Client: The target is a beta-lactamase hydrolase-like protein phosphatase-like domain-containing protein from Cyanobacteriota.

Target sequence: MFKNITENLAVGSITDVETLTEIQEKGYKTLIDLCPLAEGNKLDEATMKNLGFDYVSIPVSMQTLNQQTLNSFITAVKESSQPIYTRCASGLRASVFTLITLAMQEHWTEEKYQREFNTLGLQHKPNCPLADFAHTCLTE

Starting nanobody, numbered sequentially along the chain: EVQLVESGGGQVETGGSLRLSCQASGSTDSIAAHAWFRQRPGKEREFVATIRWSDGKTTYGSSVKGRFTISRDNAKSTVYLQMNSLKPEDTAVYYCYAPDEFSDSWGQGTQVTVSS

Structure prediction before any mutation:
Amino acid sequence: MFKNITENLAVGSITDVETLTEIQEKGYKTLIDLCPLAEGNKLDEATMKNLGFDYVSIPVSMQTLNQQTLNSFITAVKESSQPIYTRCASGLRASVFTLITLAMQEHWTEEKYQREFNTLGLQHKPNCPLADFAHTCLTE
Amino acid sequence: EVQLVESGGGQVETGGSLRLSCQASGSTDSIAAHAWFRQRPGKEREFVATIRWSDGKTTYGSSVKGRFTISRDNAKSTVYLQMNSLKPEDTAVYYCYAPDEFSDSWGQGTQVTVSS
Repeated sequence: MFKNITENLAVGSITDVETLTEIQEKGYKTLIDLCPLAEGNKLDEATMKNLGFDYVSIPVSMQTLNQQTLNSFITAVKESSQPIYTRCASGLRASVFTLITLAMQEHWTEEKYQREFNTLGLQHKPNCPLADFAHTCLTE
Repeated sequence: EVQLVESGGGQVETGGSLRLSCQASGSTDSIAAHAWFRQRPGKEREFVATIRWSDGKTTYGSSVKGRFTISRDNAKSTVYLQMNSLKPEDTAVYYCYAPDEFSDSWGQGTQVTVSS
């Protein structure tokens, strides 16, 4: 999965080096990796730097799904060289974190957030902690 | 639901070897990786190794790289941790772990004790 959210922000689930090389050659400067190490899908930092990315690791799991992790992500998006590709295992965490960041910056309603989420072709599982987290962030 | 059962723990002298096993049962179709964690006395759980189910890619914690090897047997739904050149610092309860994106499965743990 590779989906543009804005001209400068993309999200997805790309893992293979060949496709990541193509993303870098399109001009993407920063790769934000939300995969925890134990999940087995975390990219190798040295390999990503050798491809030409600025590599940022912000692990998102059951244990780190919180405001502090979201704040780290928001800071990384603000301070990193654009365009930015944010990825996880399915693209769901990457999409939610990116959309929350935009919703906060642009003062979206939760209805607008949900419309933007729906355009990505992703679905939350029943009782998804990530959906609950997004709702909490957007109602403050 | 996934159930994980560790085995192969015990006592071994410094420089020795042990092989841990983790057998998975239940709804294993969605498991993307199998991992080992350990908890040393008075410490938090720490990452040891992971193996990705789709292609067998392995990743190791820095303290065990070169000494430990994670492997799998798909036919037996079993993951192994071969621990060589054991040190007293490797004394811990070792846990099998099967992460799913927002759903975790942990084994009950197996004790490894490395004596001087």

Consultant: All structures and binding effects here are predicted by computation, not measured in a laboratory.

Client: Relative to the starting design, is the T50L+K57V variant a tighter or a looser binder?

Consultant: Far looser, by prediction. In the binder's CDR2, T50 rests against target A38 and hydrogen-bonds to its backbone, while K57 makes no lasting contact. The variant cannot be placed reliably on the target. Leucine lacks threonine's hydroxyl, so losing that bond is a plausible cause, but neither mutation is tested alone.

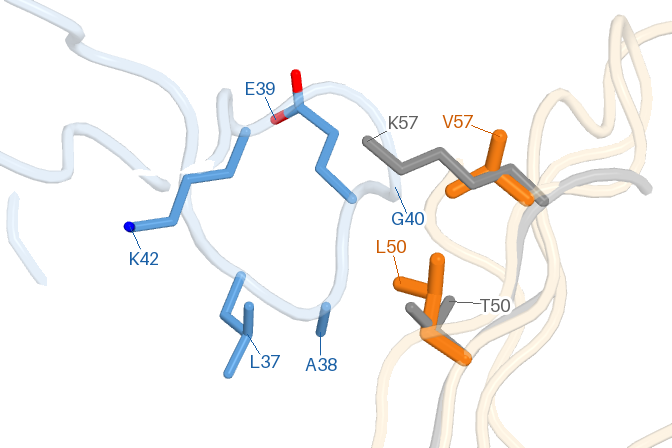
T50L+K57V laid onto the earlier pose, with old side chains gray, new ones orange and target residues L37, A38, E39, G40 and K42 blue. Throughout, dashed lines are the polar contacts of just the one model drawn; a bond that most other predictions lack is treated as absent in the text.

Client: How would you rate F102T as a modification to binding?

Consultant: Beneficial, the prediction says, and it becomes the running best. In CDR3, F102 touches target S61, M62, L65, R93, P129 and L130, whereas threonine sits against just C128. The smaller side chain may let the loop settle more comfortably, so a broader contact is not necessarily a better one.

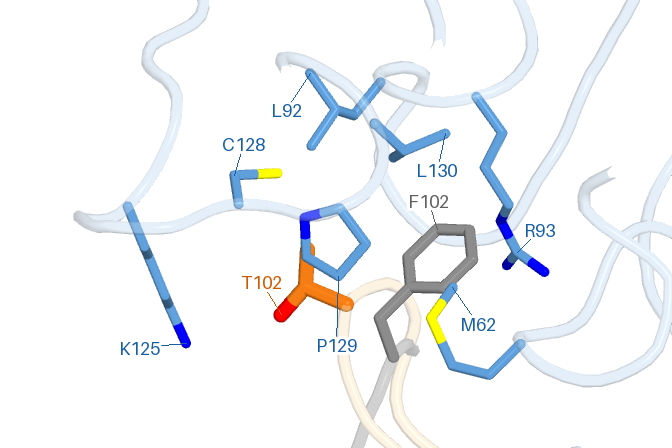
F102T among target residues including M62, R93, C128, P129 and L130.

Client: Would R52Y+S103F bind better or worse than the running best?

Consultant: Much worse in the model. The binder's R52, in CDR2, hydrogen-bonds to target N41 and the backbone of G40, and its S103, in CDR3, only grazes target M62. With aromatic rings at both positions, no dependable binding arrangement emerges. Either ring could be responsible.

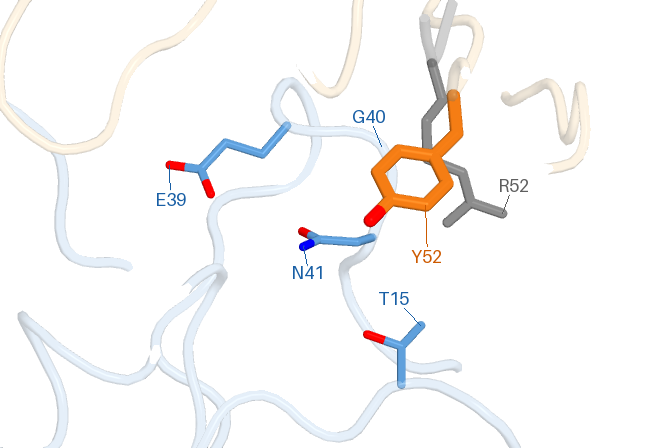
R52Y beside target T15, E39, G40 and N41.

Client: True or false: Y97L+D104F would cost the binder some of its binding.

Consultant: True, binding is predicted to fall. In CDR3, Y97 lies against target A38, and leucine gives up that contact, although the binder's P99 now touches A38. At position 104, phenylalanine keeps the aspartate's contact with target M62 and adds Q63. Leucine may be too short to replace the ring, but the two effects are not separated.

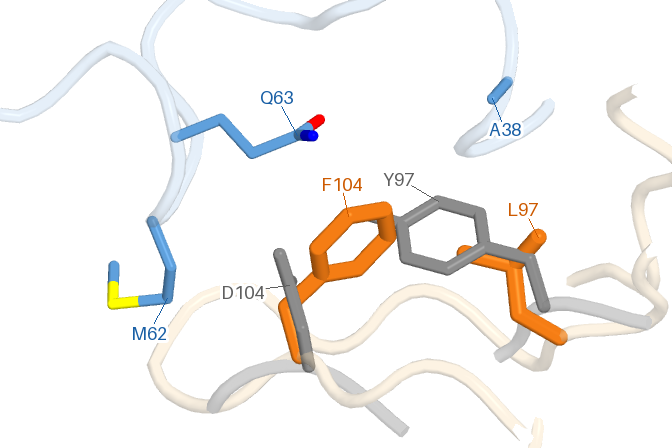
Y97L+D104F with target A38, M62 and Q63.

Client: Is the D100G variant tighter or looser than the running best?

Consultant: Predicted to be far tighter, so D100G joins F102T in the running best. The contacts hardly explain it: this CDR3 aspartate skims target M62, and glycine skims M62 and E39. Glycine may allow a more favorable bend in the loop, or it may help to remove a negative charge near the target's E39.

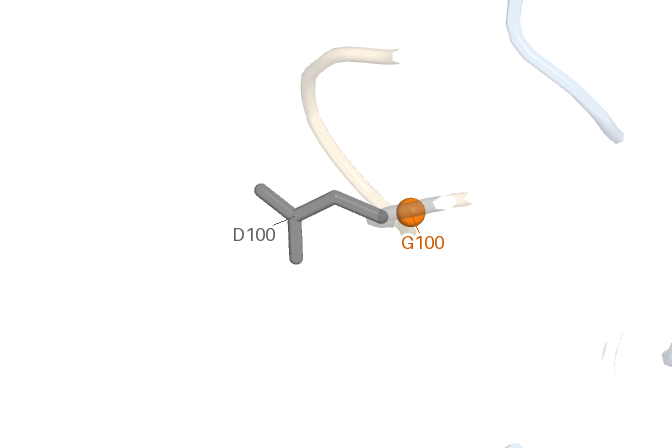
D100G, with no target residue close enough to be drawn.

Client: What is your rating of E101S+T102G?

Consultant: Very harmful, going by the prediction. The binder's E101 nestles against target A89, S90 and R93, hydrogen-bonds to both the side chain and backbone of S90, and forms a salt bridge with R93. Its neighbor T102 touches target C128. With both cut back, the model finds no convincing placement. Losing the glutamate's network is a likely cause, though the glycine may contribute.

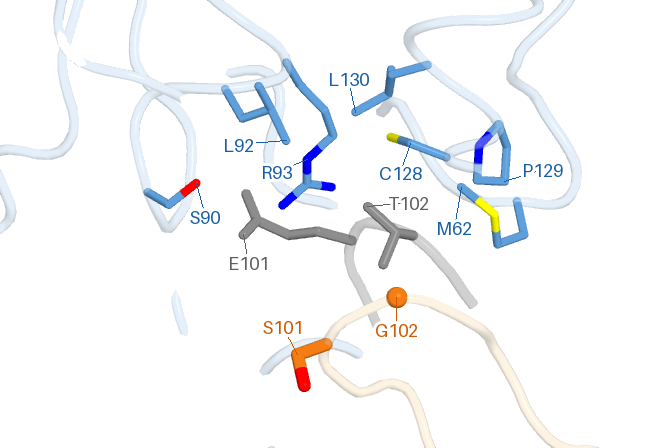
E101S+T102G laid onto the earlier pose, near target S90, R93 and C128.

Client: Would S103Y bind better or worse than the running best?

Consultant: Far worse, as computed. Serine and tyrosine alike only brush target M62, so the contacts offer no explanation. A large ring may disturb the shape of CDR3, which would also fit the earlier variant containing S103F.

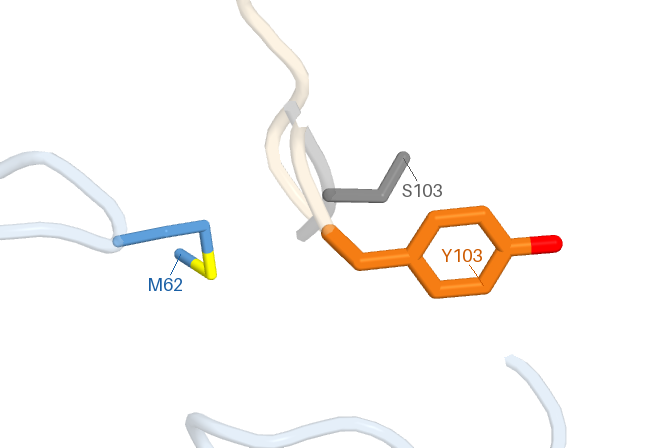
S103Y next to target M62.

Client: True or false: D104Y would weaken binding.

Consultant: False; predicted binding is retained at about the same level, and the running best keeps D104. That aspartate touches target M62 and hydrogen-bonds to Q63, while tyrosine leans on both without the bond. Elsewhere, the binder's W106 gains a hydrogen bond to Q63 and its A32 meets target E39, but its E101 loses touch with target A89. The gains and losses seem to cancel.

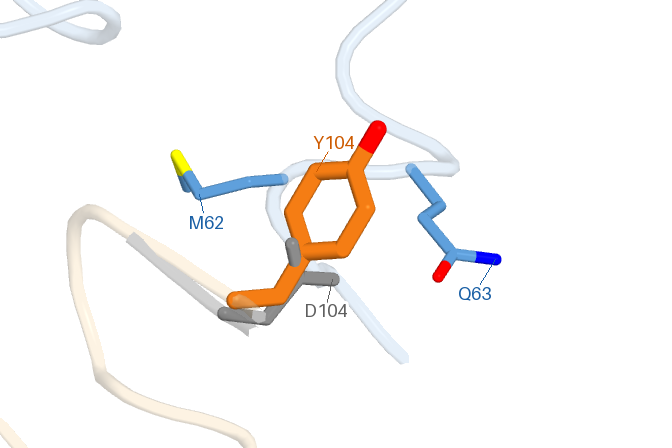
D104Y with target M62 and Q63.

Client: Does E101D make a tighter or a looser binder than the running best?

Consultant: A much looser one, by prediction. Aspartate keeps a hydrogen bond to target S90 and the salt bridge with R93, but loses the bond to the S90 backbone and the snug fit against A89, S90 and R93. It is one carbon shorter than glutamate, which suggests that this site needs reach as well as charge.

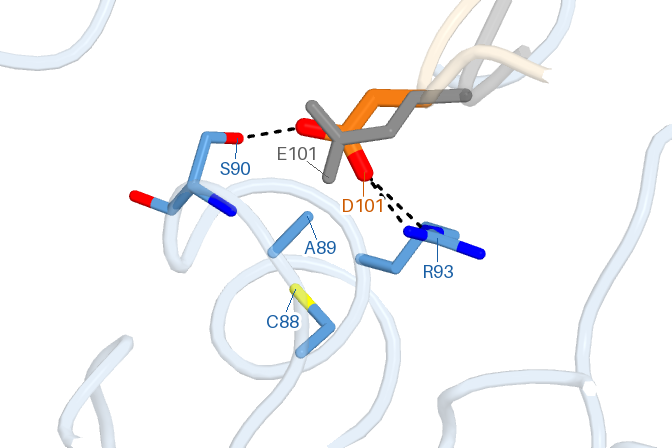
E101D beside target C88, A89, S90 and R93.

Client: How do you rate P99V?

Consultant: Most likely neutral for predicted binding, so proline stays. This CDR3 proline rests on target E39, and valine rests on A38 instead. The binder's T102 picks up target L130, while its E101 lets go of A89. One compact nonpolar side chain appears to serve about as well as the other.

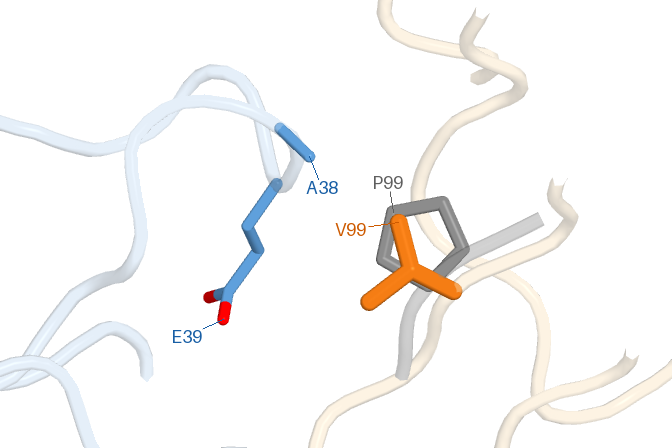
P99V with target A38 and E39.

Client: Would T102F bind better or worse than the running best?

Consultant: Far worse in the prediction. Restoring phenylalanine gives up threonine's contact with target C128, and this time the ring only skims M62 and P129. The binder's E101 also loses its contact with target A89 and its bond to the S90 backbone. Both directions of this swap favor threonine, perhaps because the ring is too bulky for the loop to seat well.

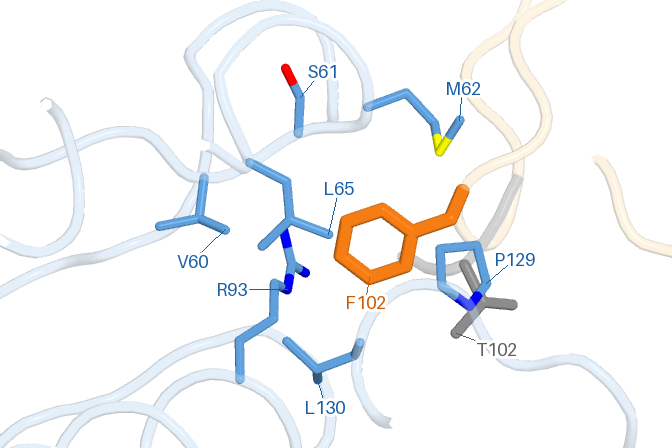
T102F among target residues including M62, R93, P129 and L130.

Client: True or false: E101N would cost the binder some binding.

Consultant: True, and the predicted loss is large. Asparagine makes none of the glutamate's bonds to target S90 or R93, and has only glancing contact with M62, K125 and P129. Being both shorter and uncharged, it apparently cannot hold this site.

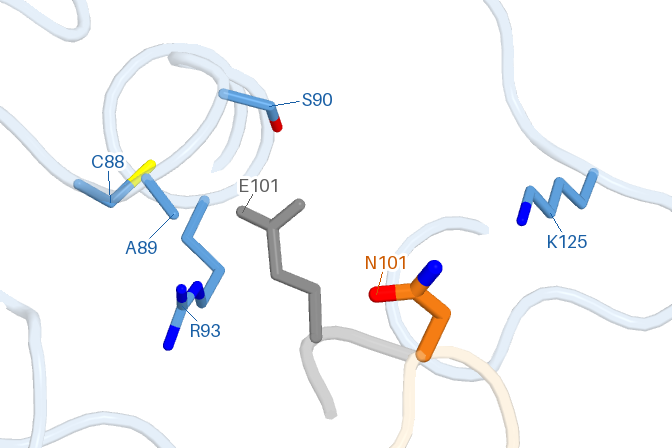
E101N near target C88, A89, S90, R93 and K125.

Client: Is D104W tighter or looser than the running best?

Consultant: Far looser, as modelled. Tryptophan keeps target M62, but trades the hydrogen bond to Q63 for contacts with S61 and P129. The binder's R52 gains a contact with target G40, and its E101 loses A89, though that also happens in neutral variants. Since tyrosine is tolerated here and stays against Q63, the double ring may be too large to sit the same way.

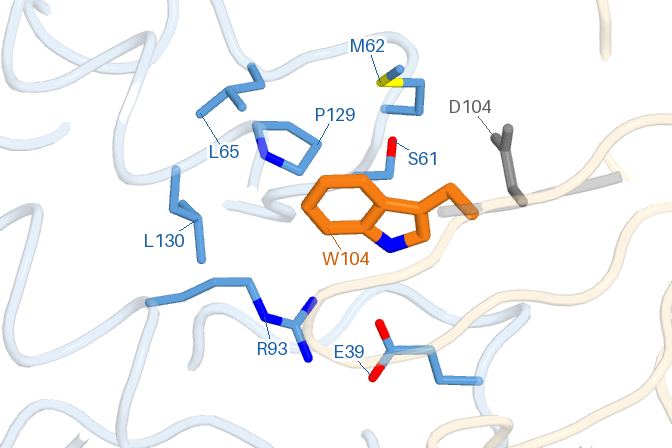
D104W among target residues including S61, M62 and P129.

Client: Rate T59V+D104Y as a modification.

Consultant: Neutral, the prediction suggests, and neither mutation is kept. In CDR2, valine touches target L37 just as the similarly shaped threonine does. Y104 again lies against target M62 and Q63, with the binder's W106 bonding to Q63. The binder's E101 loses target A89 and the S90 backbone bond, so those losses alone need not be costly. As D104Y is neutral by itself, the hydroxyl of T59 looks dispensable.

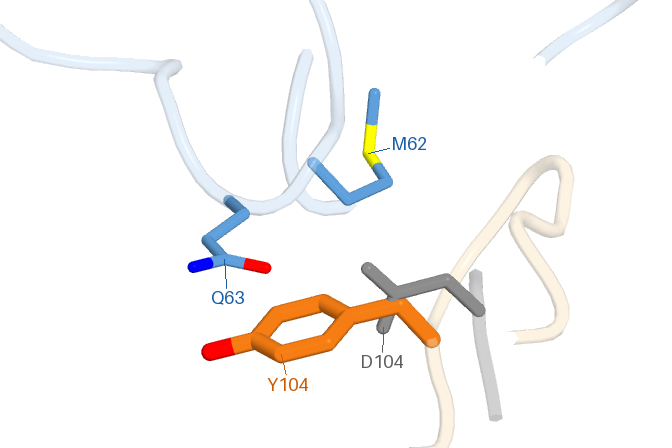
D104Y with target M62 and Q63.

Client: Would R52V+W53I bind better or worse than the running best?

Consultant: Better, by prediction, and both mutations enter the running best. In CDR2, valine gives up the arginine's hydrogen bonds to target G40 and N41 and simply sits against G40. Neither tryptophan nor isoleucine at position 53 holds a consistent contact. A compact side chain may suit the exposed backbone at G40 better than a long, flexible one, but the credit belongs to the pair.

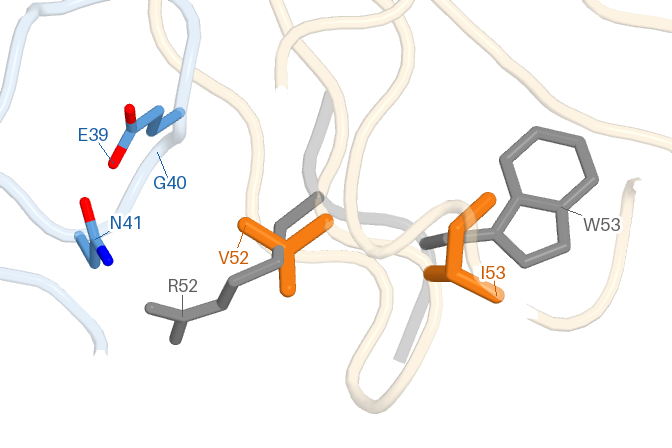
R52V+W53I beside target E39, G40 and N41.

Client: True or false: Y97H+D104L would reduce binding.

Consultant: True, and sharply, according to the model. Histidine loses the tyrosine's contact with target A38, as does the binder's A35. Leucine touches target M62 and P129 but drops the bond to Q63. New contacts from the binder's T59 to target L37, and from its E101 to the A89 backbone, do not compensate. Both replacements for Y97 lose A38 and fare worse, but each comes with a mutation at 104, so the blame is uncertain.

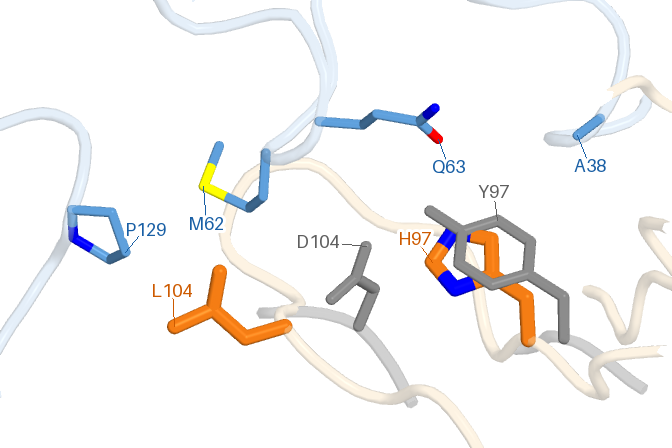
Y97H+D104L with target A38, M62, Q63 and P129.

Client: Which design is best overall?

Consultant: The one carrying R52V+W53I+D100G+F102T. It is predicted to bind far better than the start, with a confidently modelled interface.

Its sequence: EVQLVESGGGQVETGGSLRLSCQASGSTDSIAAHAWFRQRPGKEREFVATIVISDGKTTYGSSVKGRFTISRDNAKSTVYLQMNSLKPEDTAVYYCYAPGETSDSWGQGTQVTVSS

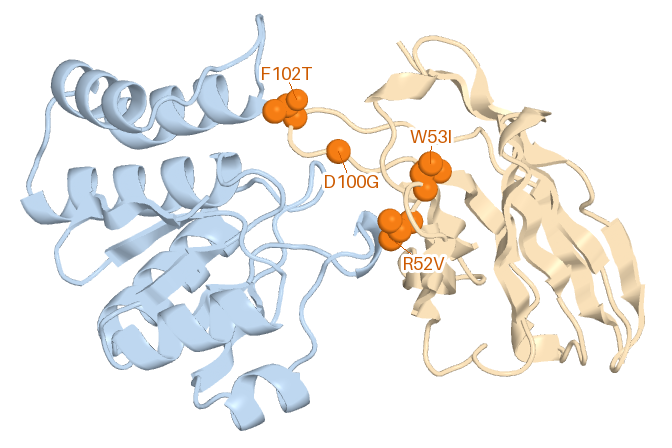
The whole final complex, with the target pale blue, the binder pale orange and side chains that differ from the start as orange spheres.

Client: What does this target want from a binder?

Consultant: The predictions favor a glutamate at binder position 101, with the length and charge to engage target S90 and R93. Around it, they favor glycine at 100, threonine at 102 against target C128, and serine at 103. At 104, aspartate or tyrosine serves, each meeting both M62 and Q63 of the target, with the binder's W106 also beside Q63.

The other main patch is the target's L37 to G40. Its small A38 is surrounded by the binder's A35, F37, F47, Y97 and T50, whose hydroxyl can bond to the backbone. The predictions favor keeping T50 and Y97, though both are changed only in pairs. The binder's A33 and P99 meet target E39, and valine at 52, paired with isoleucine at 53, suits target G40. Valine is also tolerated at binder positions 59 and 99.

They disfavor shortening or neutralizing the binder's E101, aromatic rings at 102 or 103, and tryptophan at 104, even where a bigger side chain touches more of the target.